# Fitting a helical minibinder to a DUF2829 protein

The surface covered by this binder ran across strands, loops and short helical stretches of a bacterial DUF2829 domain-containing protein, mixing exposed hydrophobic side chains with charged ones. The binder, a 94-residue miniprotein, lay against it mainly through its second helix, with some help from the third.

Target sequence: MPHNMGFDEALVLLKQGHKLSRVQFRDTCYISVQVPDENSKMSVPYLYMTKKIHKDTTNEKVINFPFDPSCESIFAEDWYVVDSPAF

Starting binder: GKISKKAVKKYKKEGRKYLKKMSKNIKKLSDYSKILLYEAIQTLSDIDNSNSDKKLREYFTSLFSLIRDIIIEHPDLFGGPGDIDKLSEDFKKQ

A model of the two together, with the target as the first chain:
């Protein structure tokens, strides 16, 4: 059951390893936390986005980008958990 | 149907012009539009690395659609989609 929430709740779930998105993103992507371990090059956790691009073509692929939420996302109330991403 | 090298160069240049303008306005873009912009930049890179007419047609179609979606999200910044729609129609004739 999707539950739209603010970023404060979304951030707690992100830190727990859940994948989240916003309704505004139209089911195109989700946000995760990369938590570094002893083999990681990054020293601190960061948010990143995962998105499938070139959908329904032979060139379909998944990309990952760092995600720095703007104030729009920080104050948004349309965050939800992505339970079973297709990618 | 094969797209000439001259046409590829033209439409890459036009696409890059839009992405440069959008990148200059990045602080004013919604997070959704920033996501679309990142995809558009990757799509332009995929065009640079492709020599297949089928792939190029798919990539340019995606690129212009992404640019159009960003324009629609920010009419105050970019006006209407008229110019990008004309570019996309012109490309389809190639």
């Amino acid at each position: 059951m999707p539950h739209n929430m603010g970023f404060d709740e979304a951030l707690v779930l992100l830190k727990q390893g859940h994948k989240l998105s916003r309704v505004q993103f139209r089911d195109t992507c989700y946000i995760s936390v990369q938590v570094p371990d002893e083999n990681s090059k990054m020293s601190v956790p960061y948010l990143y986005m995962t998105k499938k691009i070139h959908k329904d073509t032979t060139n379909e692929k998944v990309i990952n980008f760092p995600f720095d939420p703007s104030c729009e996302s920080i104050f948004a109330e349309d965050w939800y958990v992505v339970d079973s991403p297709a990618f | 149907g094969k797209i000439s090298k001259k046409a590829v160069k033209k439409y890459k240049k036009e696409g890059r012009k839009y992405l440069k303008k959008m990148s200059k306005n990045i602080k004013k873009l919604s997070d959704y539009s920033k996501i679309l912009l990142y995809e558009a930049i990757q799509t332009l890179s995929d065009i640079d690395n492709s020599n297949s007419d089928k792939k190029l047609r798919e990539y340019f179609t995606s690129l212009f659609s992404l640019i159009r979606d960003i324009i629609i999200e920010h009419p105050d910044l970019f006006g209407g989609p008229g110019d990008i729609d004309k570019l996309s129609e012109d490309f389809k004739k190639q």

All structures here were computed, as was every verdict on whether binding rose, fell or held steady; nothing was measured.

In the starting model, binder D31 lay against target F25 and F67 and hydrogen-bonded to S70, S73 and the backbone of E72. Binder I35 and Y38 covered hydrophobic residues, including target M49 and F65. Farther along, binder E39 and D46 formed salt bridges with target K51 and K61, respectively. Each mutant was built on and compared with the best design so far, called the template.

## Mutant 1

The replacements were K to M at position 54, E to F at 58 and E to D at 73. Predicted binding was essentially unchanged, so the template stayed. Binder F58 gave up a hydrogen bond to target N59 but rested against H54 and T57. The shorter D73 lost the salt bridge to target R26, and M54 made no lasting contact. These polar links may have been dispensable, or offset by the new packing.

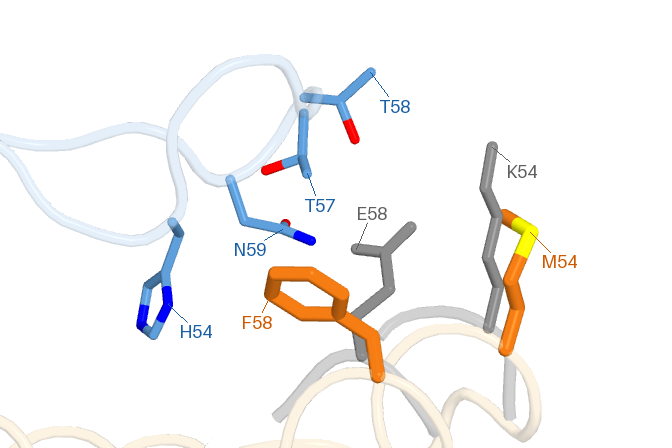
E to F at 58 and K to M at 54 near target H54, T57, T58 and N59, with old side chains gray, new ones orange and target residues blue. Each close-up shows one of several predicted models, with close polar atoms joined by dashes; the text follows the consensus of the predictions, so the two can differ.

## Mutant 2

This mutant combined L to K at position 29, D to T at 31, Q to E at 42 and D to N at 53. The calculation disfavored it. The binder shifted, and T31 traded the aspartate's hydrogen-bond network for a bond to target D68. Binder Y32 moved from target Q24, F25 and R26 to M49 and F65, while positions 29, 42 and 53 had no stable contact. Losing D31 plausibly loosened the pose.

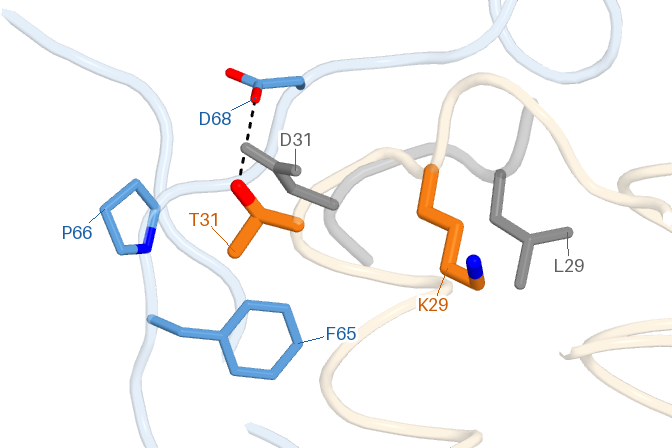
D to T at 31 and L to K at 29 with target F65, P66 and D68, the old binder overlaid on the new pose.

## Mutant 3

With D to H at position 31, E to K at 39 and E to D at 58, the binder was predicted to bind much more weakly. It docked differently, with H31 holding only a backbone hydrogen bond to target D68. Binder K39 lost the salt bridge to target K51 and sat near the like-charged K61, while D58 no longer bonded to N59. Either the lost network or the charge reversal could have been responsible.

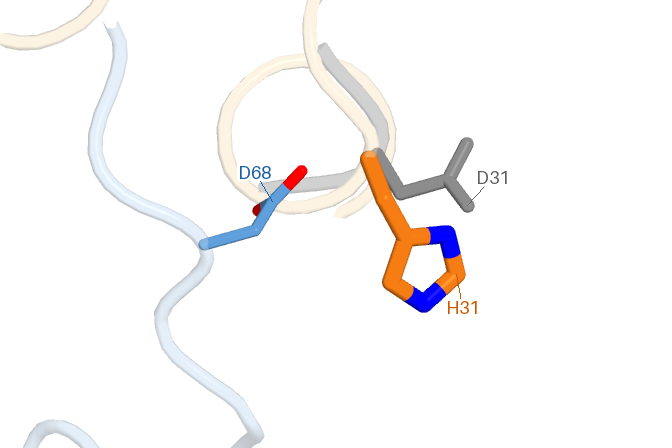
D to H at 31 with target D68, the old binder overlaid on the new pose.

## Mutant 4

Next came D to T at position 31, I to M at 35 and E to D at 39, a combination the calculation strongly disfavored. The binder could not be placed reliably, leaving no new contacts to interpret. All three original residues had been central to the interface, I35 lying against target F25, C29, M49 and K51.

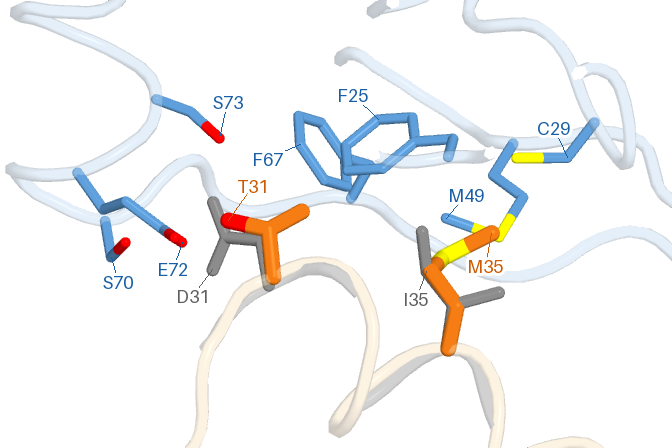
D to T at 31 and I to M at 35, overlaid on the template's pose near target F25, M49, F67 and S70.

## Mutant 5

The replacements M to L at position 22, Q to E at 42 and D to N at 53 gave a binder predicted to bind more tightly, and it became the template. Binder E42 kept the glutamine's contacts with target I53 and K61, reached I63, and added a salt bridge to K61. Positions 22 and 53 stayed off the interface, making that charge pair the likeliest explanation. Mutant 2 had also carried E42, but its shifted pose left the glutamate without a partner.

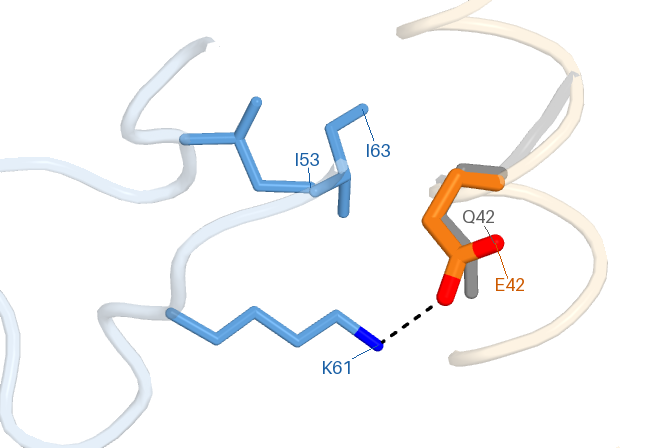
Q to E at 42 beside target I53, K61 and I63.

## Mutant 6

Here the replacements were I to K at position 26, L to D at 29, D to T at 31 and Y to D at 59. Much weaker binding was predicted. In a different pose, T31 only grazed target P66 and D68, and D59 lost the tyrosine's packing against H54. Positions 26 and 29 did not engage the target, though putting charges in place of hydrophobic residues may have disturbed the binder's own fold.

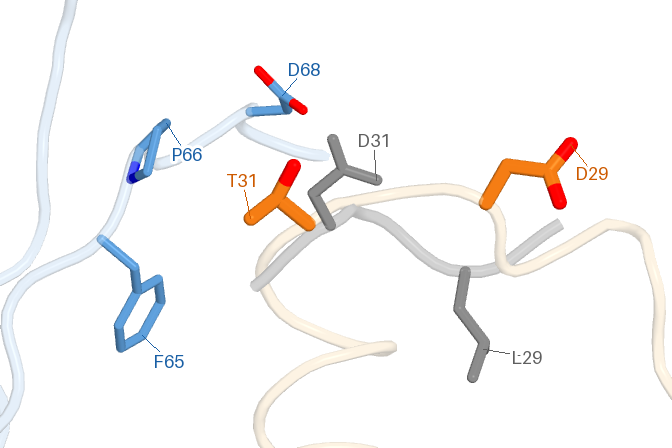
D to T at 31 and L to D at 29 with target F65, P66 and D68, the old binder overlaid on the new pose.

## Mutant 7

This mutant carried Y to R at position 32, T to P at 43, E to H at 58 and Y to F at 59. It was heavily disfavored by the calculation, and no trustworthy complex emerged. Binder Y32 had rested against target R26, which an arginine might repel. A proline could also have distorted the second helix where T43 had met target H54.

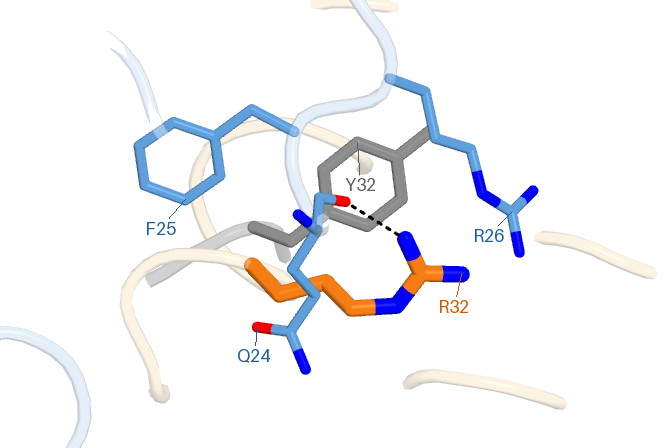
Y to R at 32 with target Q24, F25 and R26.

## Mutant 8

The calculation favored the next set, Y to Q at position 32, L to W at 36 and Y to M at 38, which was carried forward. Binder Q32 only brushed target Q24, F25 and R26, and W36 had little contact with R26 and D27. M38 took over the packing against target F65, while binder I35 exchanged C29 and F65 for F67, and E39 regained packing against K51. The contacts did not clearly explain the gain.

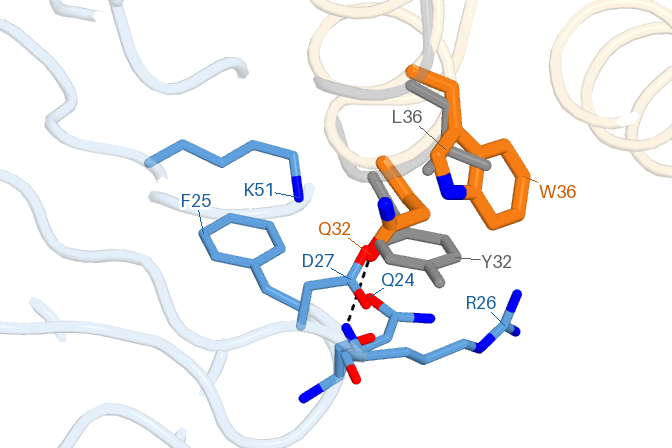
Y to Q at 32 and L to W at 36 near target Q24, F25, R26, D27 and K51.

## Mutant 9

Replacing I with F at position 26, Q with Y at 32 and W with L at 36 left predicted binding about level, and the template was retained. Binder Y32 again lay against target Q24, F25 and R26, while F26 and L36 made no steady contact and I35 lost F67. Reverting positions 32 and 36 at no evident cost hinted that M38 had mattered in mutant 8, although F26 clouded the comparison.

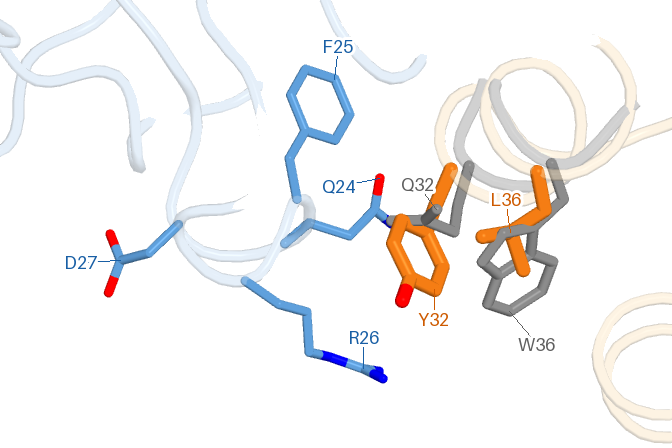
Q to Y at 32 and W to L at 36 near target Q24, F25, R26 and D27.

## Mutant 10

The replacements were Q to Y at position 32, K to Y at 34, W to L at 36 and K to V at 55. This mutant was predicted to bind more tightly and became the template. Where the lysine had only skimmed target S70, binder Y34 lay against F65 and F67 and hydrogen-bonded to the backbone of P66. V55 gave up a hydrogen bond to target N59. Since the same reversions at 32 and 36 had brought no gain in mutant 9, Y34 was the probable contributor, its ring suiting the two phenylalanines.

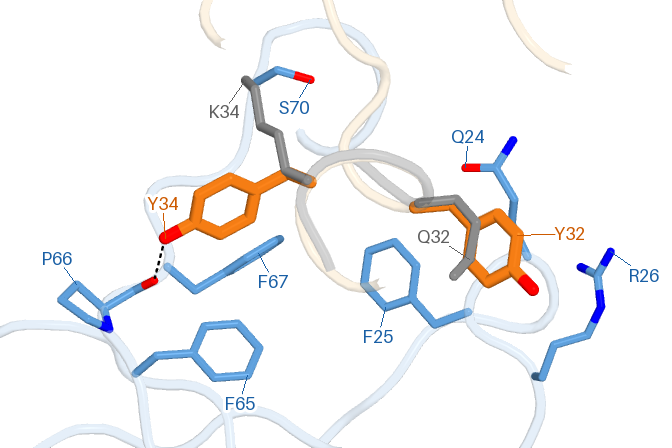
Q to Y at 32 and K to Y at 34 with target F25, R26, F65, P66 and F67.

## Mutant 11

S to E at position 30, Y to F at 34 and I to E at 35 together made predicted binding far weaker. No reliable docking was found. Binder I35 had sat among target F25, M49, K51 and F67, a largely hydrophobic site where burying a carboxylate would probably be costly. F34 also lacked the tyrosine's hydroxyl, and E30 may have brought negative charge near target E72.

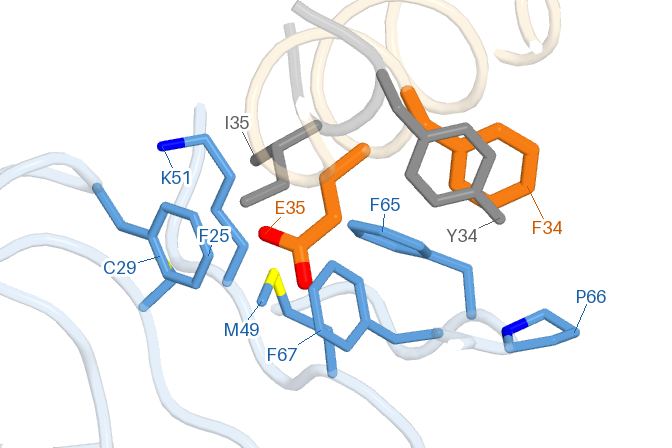
I to E at 35 and Y to F at 34, overlaid on the template's pose near target F25, M49, F65, P66 and F67.

## Mutant 12

This mutant had D to E at position 31, I to T at 35 and E to D at 39. The calculation rated it on a par with the template, which stayed. Binder E31 preserved the hydrogen-bond network and added a salt bridge to target R22. The smaller T35 lost F25 and F67 but touched M49 and F65, and D39 still paired with K51. Keeping both carboxylates apparently held the pose, with gains and losses perhaps cancelling.

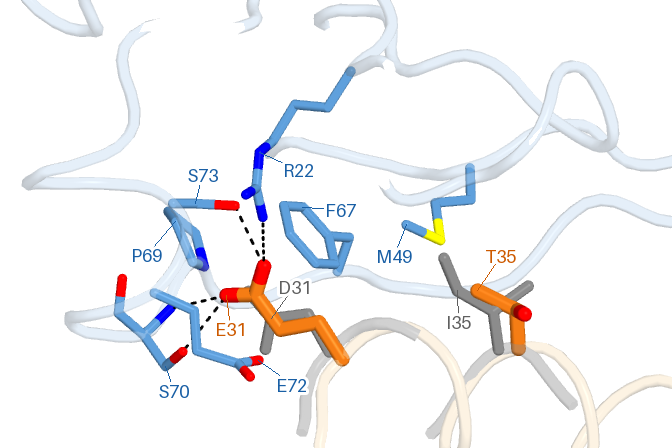
D to E at 31 and I to T at 35 with target R22, M49, F67, S70, E72 and S73.

## Mutant 13

With S to N at position 30, E to D at 39 and E to D at 42, the calculation strongly disfavored the binder. D39 kept its bridge to target K51, but D42 lost I53, K61 and I63. The pose shifted, with N30 meeting target Q24 and D31 leaving F67. Because D39 had been tolerated in mutant 12, a likely cause was that aspartate at 42 was too short.

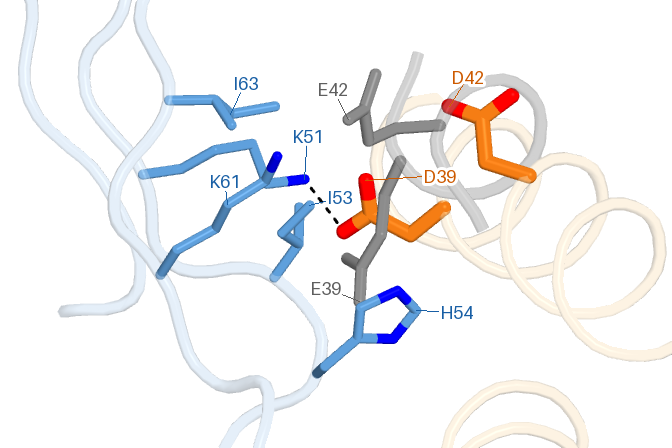
E to D at both 39 and 42 with target K51, I53, H54, K61 and I63.

## Mutant 14

The replacements Y to H at position 32, E to D at 39, E to D at 58 and Y to R at 59 were predicted to weaken binding greatly. Binder H32 left target F25 and R26 for Q24, R59 lost the packing against H54, and D58 touched nothing steadily. D39 still paired with target K51, but the binder slid and Y34 came off F65. Altering both ends of the interface at once may have unsettled it.

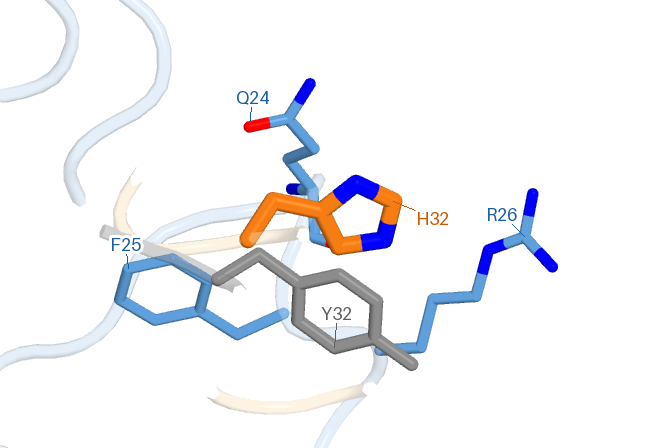
Y to H at 32 with target Q24, F25 and R26.

## Mutant 15

Y to R at position 32, E to P at 39 and Y to L at 59 yielded a mutant predicted to bind more weakly. Binder R32 still touched target F25 but sat near the positive R26. P39 nestled against target K51, I53, I63 and F65 without a salt bridge, and L59 maintained contact with H54. The added packing seemingly failed to make up for poorer charge matching.

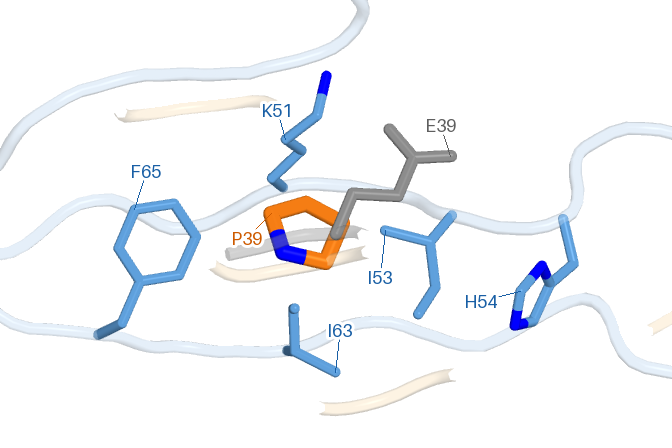
E to P at 39 with target K51, I53, H54, I63 and F65.

## Mutant 16

This mutant combined Y to P at position 34, E to R at 39 and D to E at 46. It was strongly disfavored by the calculation. The binder adopted another pose, in which P34 had no stable contact and E46 lost the aspartate's links to target H54 and K61. Binder R39 lay near target K61, repeating the like-charge encounter of mutant 3.

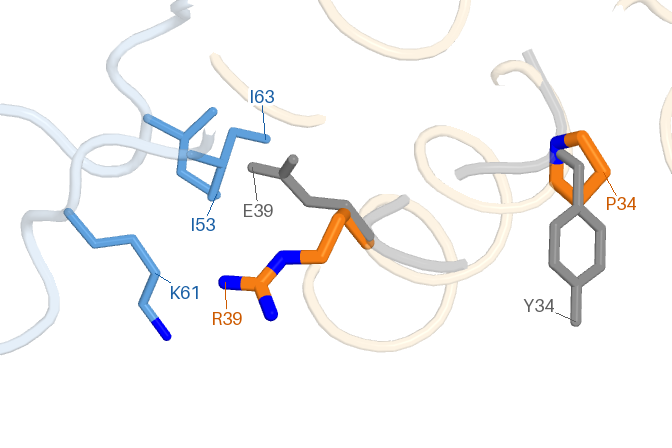
E to R at 39 and Y to P at 34 with target I53, K61 and I63, the old binder overlaid on the new pose.

## What the predictions favored

The best design was mutant 10, predicted to bind far more tightly than the start, with a confidently modelled interface. It retained M to L at 22, K to Y at 34, Y to M at 38, Q to E at 42, D to N at 53 and K to V at 55.

Final binder: GKISKKAVKKYKKEGRKYLKKLSKNIKKLSDYSYILLMEAIETLSDIDNSNSNKVLREYFTSLFSLIRDIIIEHPDLFGGPGDIDKLSEDFKKQ

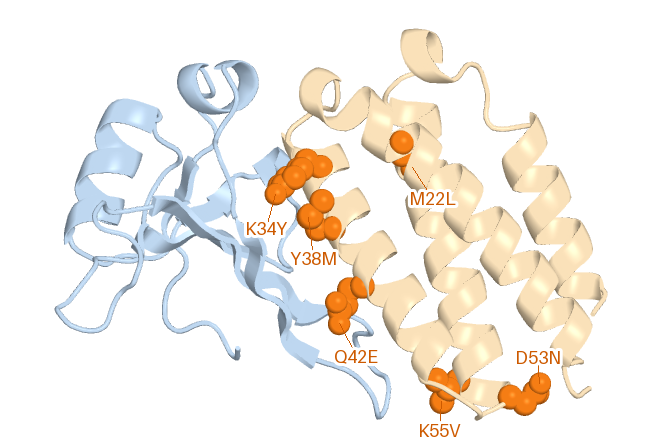
The final complex, with the target pale blue, the binder pale orange and side chains that differ from the start as orange spheres.

The predictions favored a helix with a hydrophobic middle and acidic ends, though replacements always came in groups, so individual roles remained inferences. Binder position 31 called for D or E to hydrogen-bond with target S70 and S73. In the middle, Y34, I35 and M38 covered target F25, M49, F65 and F67, with threonine tolerated at 35 in one combination. At the other end, an acid at 39 paired with target K51, while glutamate at 42 and aspartate at 46 met K61. Position 32 accepted Y or Q, and the third helix's links to target N59 appeared expendable.

The calculation disfavored every mutant that removed the carboxylate at 31, put a positive charge at 32 or 39, placed glutamate at 35, shortened E42, charged position 59 or introduced proline into the second helix.